Designing an antibody Fv against hemerythrin

Target, hemerythrin from Bilateria: MGKHAIPEPYKWNDSFQVFYDSIDKQHQGLFDGVFAVEKAPGDGGKLAALVKIVGDHFSAEEAMMTAKNYPAFSDHKAKHDEFLGTIKGLSAPVDGKTVDFAKDWLVNHIKEIDFGYKGKL

Starting Fv, with each chain numbered sequentially: VH: QVQLVQSGAEVKKPGASVKVSCKASGYTFDRYFNNWVRQAPGQGLEWIGVINPLLGLTWLDQKFKDRVTITVDKSTSTAYMELSSLRSEDTAVYYCARKEYDELYIDYWGQGTLVTVSS VL: EIVLTQSPATLSLSPGERATLSCRASESDDPSFPARMNWFQQKPGQPPKLLIHAASRLFSGVPSRFSGSGSGTDFTLTISSLEPEDFAVYFCQQNDVKSKTFGGGTKVEIK

Modelled complex:
Amino acid sequence: MGKHAIPEPYKWNDSFQVFYDSIDKQHQGLFDGVFAVEKAPGDGGKLAALVKIVGDHFSAEEAMMTAKNYPAFSDHKAKHDEFLGTIKGLSAPVDGKTVDFAKDWLVNHIKEIDFGYKGKL
Amino acid sequence: QVQLVQSGAEVKKPGASVKVSCKASGYTFDRYFNNWVRQAPGQGLEWIGVINPLLGLTWLDQKFKDRVTITVDKSTSTAYMELSSLRSEDTAVYYCARKEYDELYIDYWGQGTLVTVSS
Amino acid sequence: EIVLTQSPATLSLSPGERATLSCRASESDDPSFPARMNWFQQKPGQPPKLLIHAASRLFSGVPSRFSGSGSGTDFTLTISSLEPEDFAVYFCQQNDVKSKTFGGGTKVEIK
């Protein structure tokens, strides 16, 4: 488990705010996507939807970083690619350990890595 | 103290299989990727593949895809690499090595296992 | 597949001299590539040891005489003043989640 507590129920709240409206909205969608997989772990459609929204979010966030020449972009993108590559290898049914991995990753990525770009994009 | 302790040297004939073990201690086994790399005598390093022990996902270099199986036993914190249809060109030291999920570098290696394939 | 080409293959130097080792990637349009570039030292009969990660970050416990630099496809390891224990083989390595690639190595040997 990472440094930051996983909210219960699993959903975005103001403690995850990075103060860019599009990114904060996308982060809310990621929490919803992980929760949907948790509630229907045998649903390959929910898993595929999660992989897509994660990929789309990472692309959008990275585009904002490149537009501003964000200094830590290379490191940030590499962490995105690692997670996306991992979840693209998953198959339904998605077990509880895998859901917990995704929950923990997202919570800690936002608070440890994304918070680094606050006020800089 | 992180340790990766590998099984002992093996001598094999062409066409046989070999299974190398890698026992981990000093860290949470299923929080790290387990990689396999080999080094032929006097040669460089060649990546074979990796397993994510938590998720059971494996990725193999295309060169080894049809001959290598990588598995884990989480109850003993042990990873295994099995190479089948051995040839003399497979003579090498085989290493296991770990990488944390969120880091982009291999940080600790096993001591290596010499596999000699001779007719 | 990314090919890493190291040069020179052998570098013959004396203690106290500066060593400069090159590693060139065959391709990378991936802006995250420098974050994945690592350098290892290997001595005979031993496994490799990590020296540098993310192209330029010194791994814990590695002496400050080691440094890394580079971006795009061209990367350099520098040893500012060679110590006797530095005569070894050095490998660059790129680290993707699904595959790893090693350079062919540069042997730093005593002149």
């Amino acid at each position: 488990m990472g440094k930051h507590a996983i909210p219960e129920p699993y959903k975005w709240n103001d403690s995850f705010q990075v103060f860019y409206d599009s990114i904060d909205k996308q982060h809310q969608g990621l929490f919803d996507g992980v929760f949907a997989v948790e509630k229907a772990p045998g649903d390959g459609g929910k898993l595929a939807a999660l992989v897509k929204i994660v990929g789309d979010h990472f692309s959008a966030e990275e585009a904002m970083m490149t537009a501003k020449n964000y200094p830590a972009f290379s490191d940030h993108k590499a962490k995105h690619d690692e997670f996306l590559g991992t979840i693209k290898g998953l198959s339904a049914p998605v077990d509880g350990k895998t859901v917990d991995f995704a929950k923990d990753w997202l919570v800690n990525h936002i608070k440890e890595i994304d918070f680094g770009y606050k006020g800089k994009l | 103290q992180v340790q990766l302790v590998q099984s002992g040297a093996e001598v094999k004939k062409p066409g046989a299989s070999v299974k190398v073990s890698c026992k981990a201690s000093g860290y949470t086994f299923d929080r790290y990727f387990n990689n396999w790399v080999r080094q032929a005598p006097g040669q460089g390093l060649e990546w074979i593949g990796v397993i994510n022990p938590l998720l059971g996902l494996t990725w193999l270099d295309q060169k080894f895809k049809d001959r290598v199986t990588i598995t884990v036993d989480k109850s003993t914190s042990t990873a295994y690499m099995e190479l089948s249809s051995l040839r003399s060109e497979d003579t090498a030291v085989y290493y296991c090595a770990r990488k944390e999920y969120d880091e982009l570098y291999i940080d600790y290696w096993g001591q290596g296992t010499l596999v000699t394939v001779s007719s | 597949e990314i090919v890493l080409t190291q040069s020179p293959a052998t570098l013959s130097l004396s203690p106290g001299e500066r060593a400069t080792l090159s590693c060139r990637a065959s391709e990378s349009d991936d802006p995250s590539f420098p974050a994945r570039m690592n350098w290892f030292q290997q001595k005979p009969g031993q496994p490799p040891k990590l020296l540098i990660h993310a192209a330029s970050r010194l791994f814990s416990g590695v002496p400050s005489r080691f440094s890394g630099s580079g971006s795009g496809t061209d990367f350099t390891l520098t040893i500012s003043s060679l110590e006797p224990e530095d005569f070894a083989v050095y490998f660059c390595q790129q680290n993707d989640v699904k595959s790893k690639t090693f350079g062919g190595g540069t042997k730093v040997e005593i002149k």

All structures and binding effects here are computed rather than measured.

What happens when heavy aspartate 30 changes to glutamate and heavy leucine 57 to histidine? Predicted binding is reduced. Heavy Glu30 loses the salt bridge that aspartate makes with target Lys97, and heavy His57 only grazes target Leu90, whereas leucine packs against Gly89. Either loss could be responsible. The starting design remains the reference, the best design so far, on which each step builds.

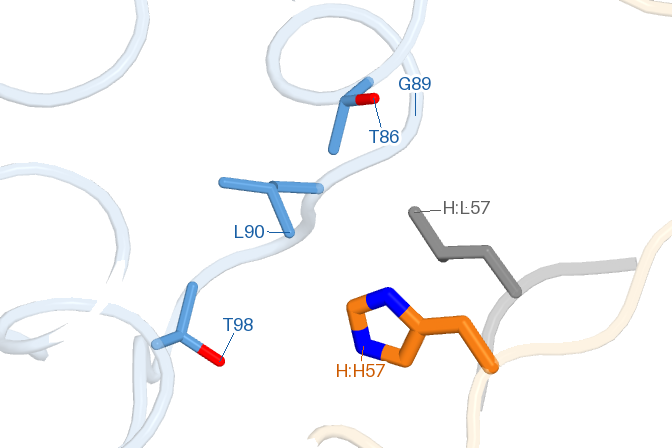
Heavy leucine 57 (gray) to histidine (orange), with target Gly89 and Leu90 (blue). Dashes in these pictures mark polar contacts in a single prediction; the text counts only contacts that most of the models share.

How does the design fare with light asparagine 95 to histidine and light valine 97 to leucine? The modelled interface improves greatly, and both mutations enter the reference. Light His95 hydrogen-bonds to target Glu82, where asparagine has no steady contact. The longer light Leu97 keeps valine's packing on Glu82 and also reaches target Gly85, whose lack of a side chain leaves room for close approach. Light Arg36 gains packing on target Ala78. This step alone cannot apportion the credit.

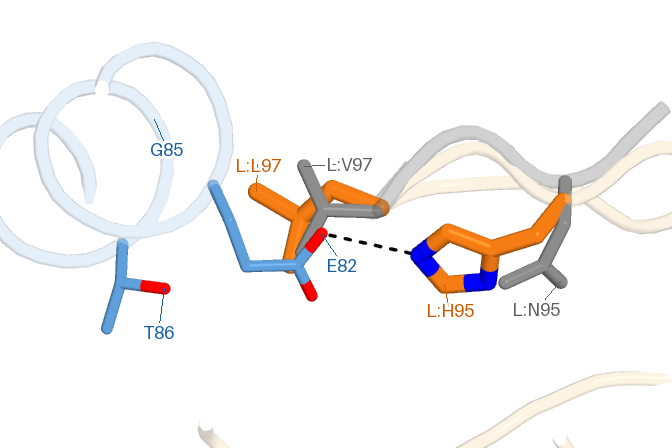
Light asparagine 95 to histidine and valine 97 to leucine, with target Glu82 and Gly85.

What does heavy leucine 54 to aspartate do? It is predicted to impair binding severely. Leucine lies against target Lys97 and Phe101, while the variant cannot be placed with confidence. A plausible reason is the cost of burying a carboxylate beside an aromatic ring, even with a lysine nearby.

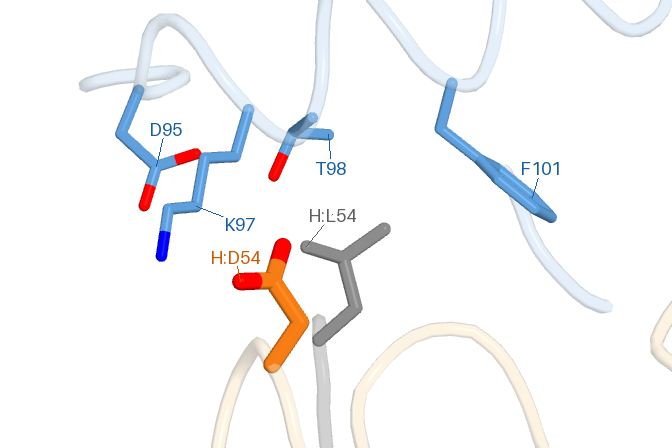
Heavy leucine 54 to aspartate, overlaid on the earlier pose, with target Lys97 and Phe101.

What follows from heavy leucine 55 to arginine with heavy leucine 104 to valine? Predicted binding is sharply reduced. In the reference, heavy Leu55 packs against target Leu90 and Thr98, and heavy Leu104 brushes target Ala78 and Glu82. No reliable pose emerges for the variant. Arginine's charge may suit that largely nonpolar patch poorly, but its effect is not isolated.

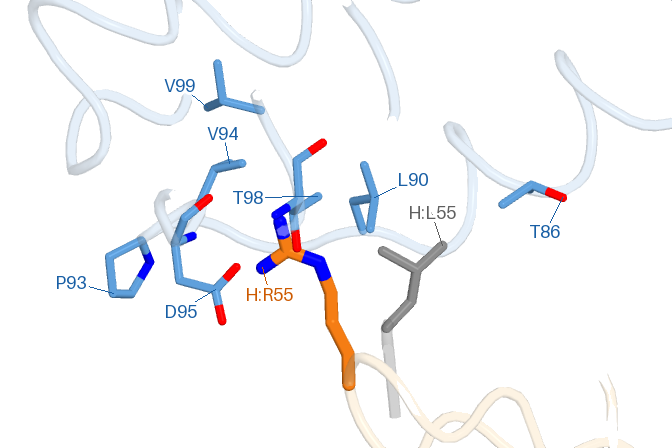
Heavy leucine 55 to arginine, overlaid on the earlier pose, with target Leu90 and Thr98.

What about heavy leucine 55 to glycine with light phenylalanine 33 to leucine? The modelled interface deteriorates markedly. Glycine gives up the packing on target Leu90 and Thr98, merely skimming Asp95 and Thr98, and light Leu97 loses its packing on target Glu82. Light position 33 hardly touches target Ser74 with either residue, so the missing heavy side chain is the likelier cause.

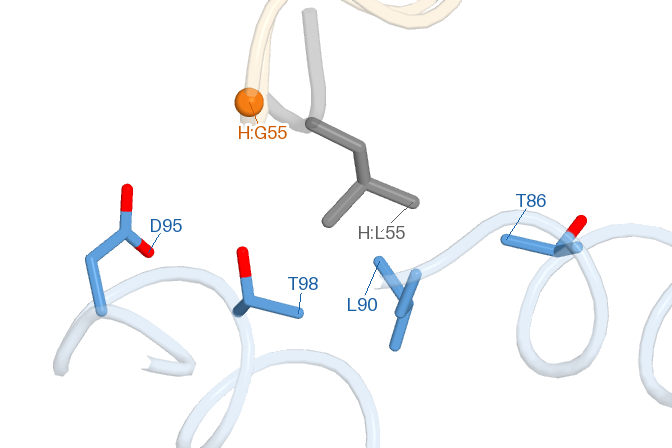
Heavy leucine 55 to glycine, with target Leu90, Asp95 and Thr98.

How do heavy leucine 54 to tyrosine and light arginine 57 to alanine perform together? The pair underperforms in silico. Tyrosine keeps the packing on target Lys97 and Phe101 and adds a hydrogen bond to the Lys97 backbone. However, alanine removes the salt bridge to target Asp75, and heavy Asp102 loses its hydrogen bond to target Trp105. These losses appear to outweigh the new bond and some added packing elsewhere.

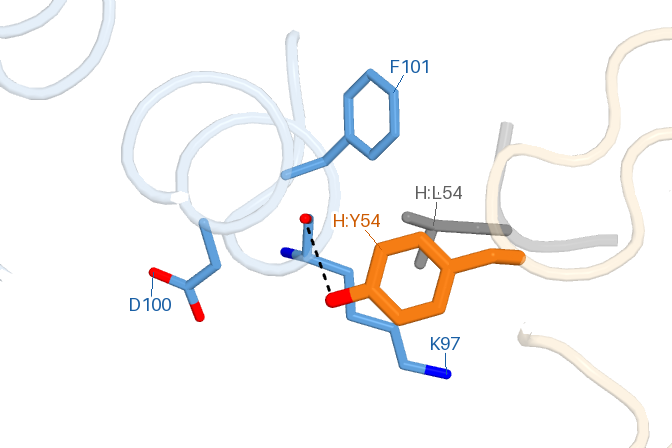
Heavy leucine 54 to tyrosine, with target Lys97 and Phe101.

What is the effect of light serine 32 to aspartate? It is expected to reduce affinity substantially. The small serine fits against target Lys77 and Ala78. Aspartate rests on target Ser74 and Lys77 and brings its negative charge close to Asp81, while light Arg57 loses its salt bridge to target Asp75. Repulsion probably contributes.

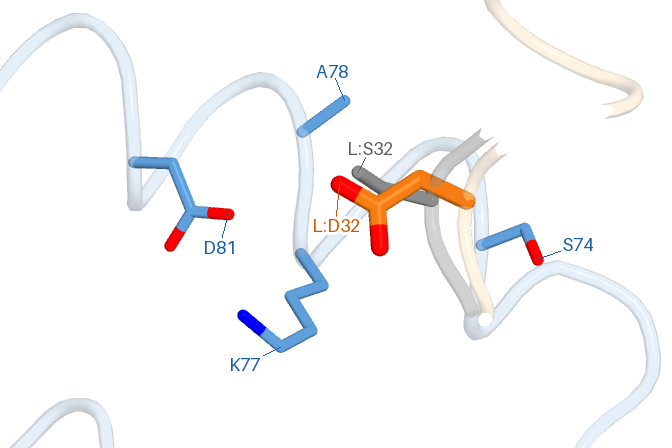
Light serine 32 to aspartate, with target Lys77, Ala78 and Asp81.

How does heavy leucine 55 to proline compare with the reference? Predicted binding is reduced. Proline contacts target Thr86 instead of Leu90 and Thr98, suggesting that its compact ring cannot match leucine's reach. Light Arg36 also loses its packing on target Ala78, although heavy Arg31 gains contact with target Phe101.

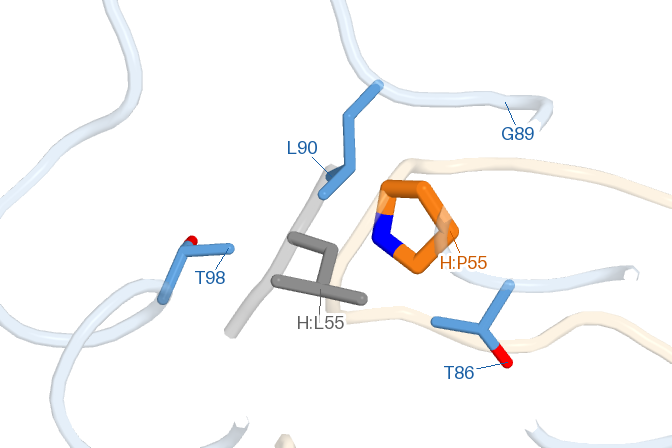
Heavy leucine 55 to proline, with target Thr86, Leu90 and Thr98.

And heavy leucine 55 to isoleucine? The modelled interface deteriorates. Isoleucine retains packing on target Leu90 but not Thr98, and contacts gained elsewhere do not compensate. Since both side chains are hydrophobic and equal in size, their branching seems to matter.

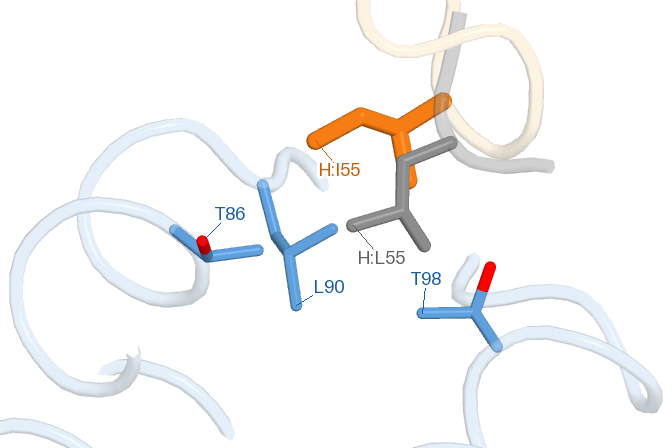
Heavy leucine 55 to isoleucine, with target Leu90 and Thr98.

What comes of light leucine 97 to arginine? The mutation is predicted to impair binding greatly. Leucine sits against target Glu82 and Gly85, whereas the variant has no dependable pose. Although arginine could in principle pair with the glutamate, its long, charged side chain may fit this close-packed spot poorly.

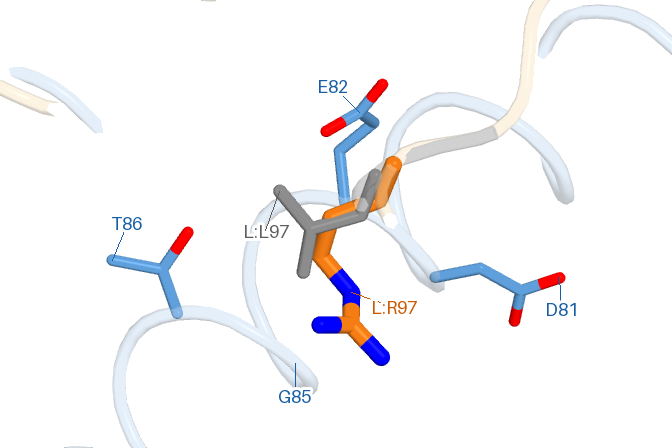
Light leucine 97 to arginine, overlaid on the earlier pose, with target Glu82 and Gly85.

What happens with heavy asparagine 52 to leucine and heavy leucine 54 to asparagine? Predicted binding is improved, and the reference takes both mutations. Heavy position 52 loses a faint contact with target Thr86, and heavy Asn54 only brushes target Lys97 and Phe101, where leucine packs. These contacts do not explain the gain. It may be indirect, since heavy Leu57 now packs against target Leu90.

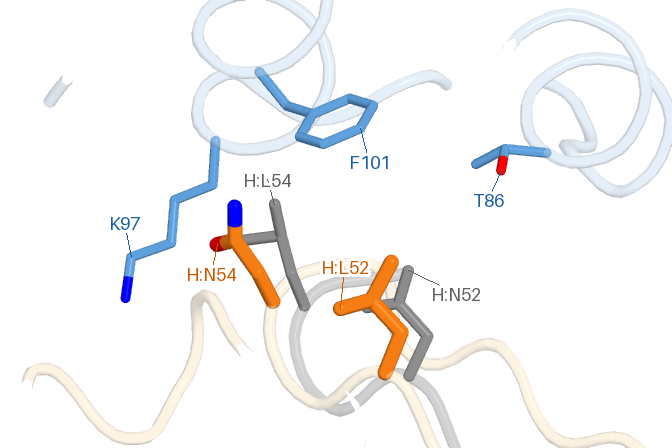
Heavy asparagine 52 to leucine and leucine 54 to asparagine, with target Thr86, Lys97 and Phe101.

What does changing light histidine 95 back to asparagine do? The variant outperforms the reference in silico and replaces it. Histidine's hydrogen bond to target Glu82 disappears, as does light Leu97's packing there, and asparagine makes no steady contact. Instead, heavy Phe33 packs against that glutamate, and heavy Tyr101 and Asp102 form hydrogen bonds with it involving backbone atoms. This suggests that light Leu97 drives the earlier paired gain, though the heavy chain has changed since.

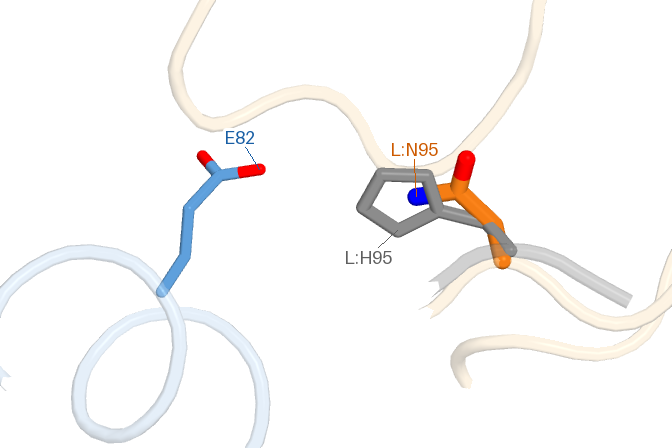
Light histidine 95 to asparagine, with target Glu82.

How does the design respond to heavy leucine 57 to lysine and heavy tryptophan 59 to glutamate? The modelled interface deteriorates badly. Leucine's packing across target Thr86, Gly89 and Leu90 gives way to lysine's glancing contact with Gly85 and Thr86. Glutamate loses tryptophan's faint touch on those last two residues. Charges seem ill suited to this uncharged stretch, though neither mutation is tested alone.

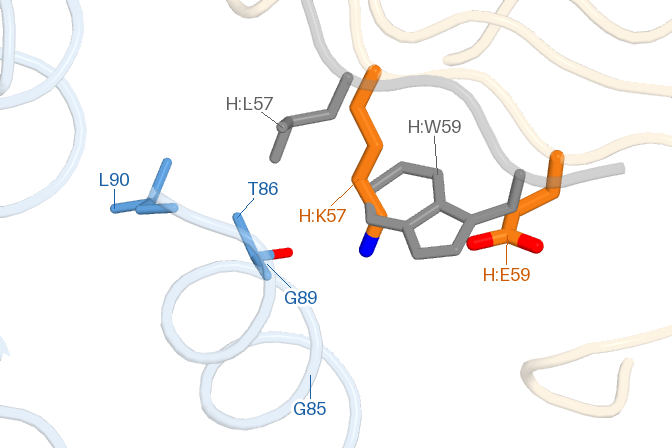
Heavy leucine 57 to lysine and tryptophan 59 to glutamate, with target Thr86, Gly89 and Leu90.

What results from heavy glutamate 100 to aspartate with light proline 34 to serine? This step is expected to reduce affinity considerably. Heavy position 100 has no steady target contact either way, while serine turns proline's slight contact with target Ser74 into a hydrogen bond. Despite this and other gains, including a salt bridge from heavy Glu103 to target Lys79, target Glu82 loses its packing with heavy Phe33 and its backbone bond to heavy Tyr101. Altered loop shapes may be responsible.

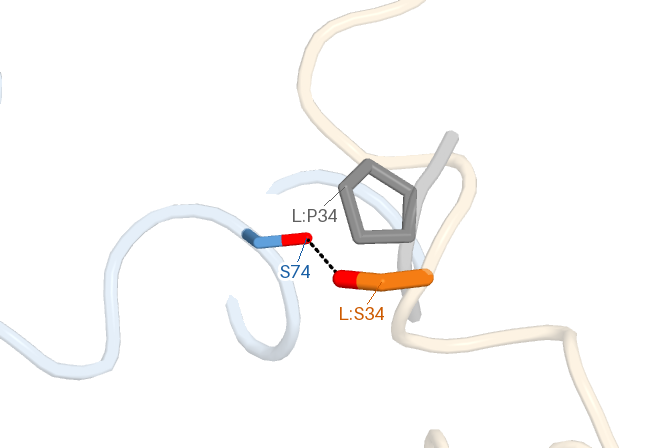
Light proline 34 to serine, with target Ser74.

What about heavy aspartate 102 to asparagine with heavy leucine 104 to isoleucine? Predicted binding is greatly reduced. Asparagine removes a like charge near target Glu82 and keeps the backbone bond to Lys79, but loses the hydrogen bonds to Glu82 and Trp105. Heavy Phe33 and Tyr101 also lose contacts with that glutamate. Isoleucine extends leucine's packing from target Ala78 to Lys79 as well, so the disrupted network is the more probable cause.

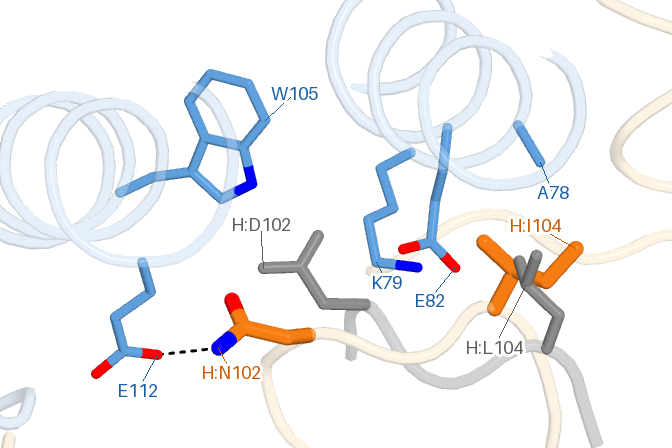
Heavy aspartate 102 to asparagine and leucine 104 to isoleucine, with target Lys79, Glu82 and Trp105.

How does heavy asparagine 54 to glycine fare? Predicted binding is essentially unchanged, and the reference keeps asparagine. Its contact with target Lys97 and Phe101 is already marginal, so glycine, which makes no steady contact, apparently gives up little.

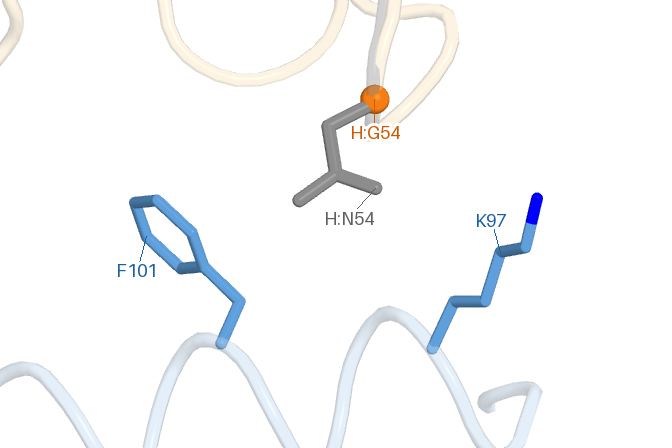
Heavy asparagine 54 to glycine, with target Lys97 and Phe101.

What do heavy phenylalanine 33 to tyrosine and light proline 31 to leucine do together? They underperform in silico by a wide margin. Tyrosine trades packing on target Glu82 for a hydrogen bond to Thr86, while heavy Tyr101 loses its bonds to both and its packing on the glutamate. Light Leu31 keeps proline's contacts with target Phe73 and Ser74 but not Lys77. The new hydroxyl may displace heavy Tyr101, although either mutation could contribute.

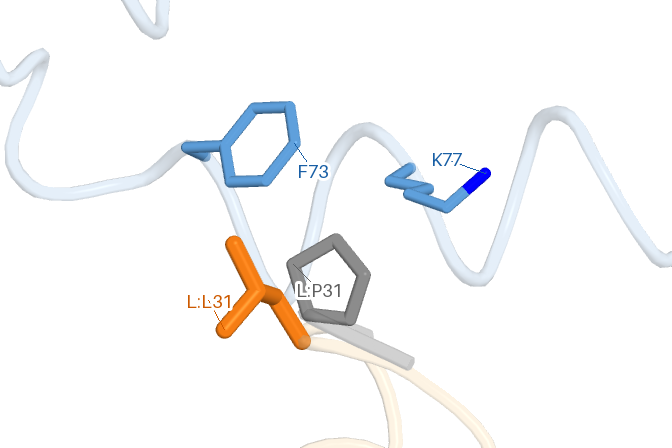
Light proline 31 to leucine, with target Phe73 and Lys77.

The best design overall carries heavy asparagine 52 to leucine, heavy leucine 54 to asparagine and light valine 97 to leucine. It far outperforms the start in silico, and its interface is modelled with confidence.

Its sequence is: VH: QVQLVQSGAEVKKPGASVKVSCKASGYTFDRYFNNWVRQAPGQGLEWIGVILPNLGLTWLDQKFKDRVTITVDKSTSTAYMELSSLRSEDTAVYYCARKEYDELYIDYWGQGTLVTVSS VL: EIVLTQSPATLSLSPGERATLSCRASESDDPSFPARMNWFQQKPGQPPKLLIHAASRLFSGVPSRFSGSGSGTDFTLTISSLEPEDFAVYFCQQNDLKSKTFGGGTKVEIK

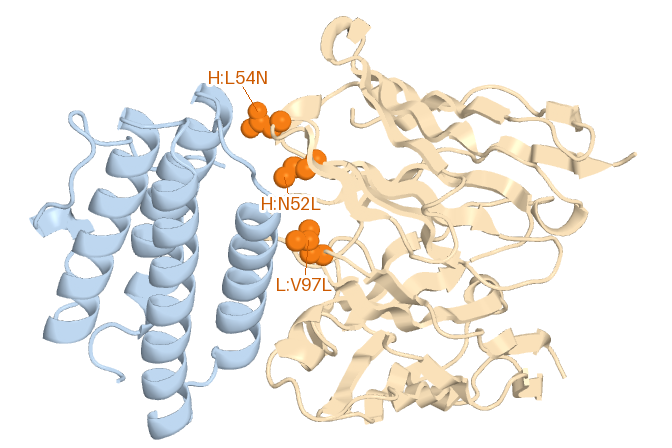
The final complex, with the target pale blue, the binder pale orange and the changed side chains as orange spheres.

The predictions favor a binder centered on target Glu82, with a salt bridge from heavy Lys99, aromatic packing from heavy Phe33 and Tyr101, and hydrogen bonds from heavy Tyr101 and Asp102. Heavy Tyr101 also reaches target Thr86, Phe101 and Trp105. Around this center they favor leucines: light 97 against target Gly85, heavy 55 against target Thr98 and Phe101, and heavy 57 across target Thr86, Gly89 and Leu90. Compact light Pro31, Ser32 and Ala35 cover the target from Phe73 to Ala78. Salt bridges join heavy Asp30 to target Lys97 and light Arg57 to target Asp75, though neither is tested alone.

Heavy position 54 needs little bulk alongside heavy Leu52. The predictions disfavor aspartate at heavy 54 or light 32, charged replacements for the interface leucines, and even a change of branching at heavy 55. They also weigh against new hydrogen bonds gained at the expense of the heavy chain's contacts with target Glu82.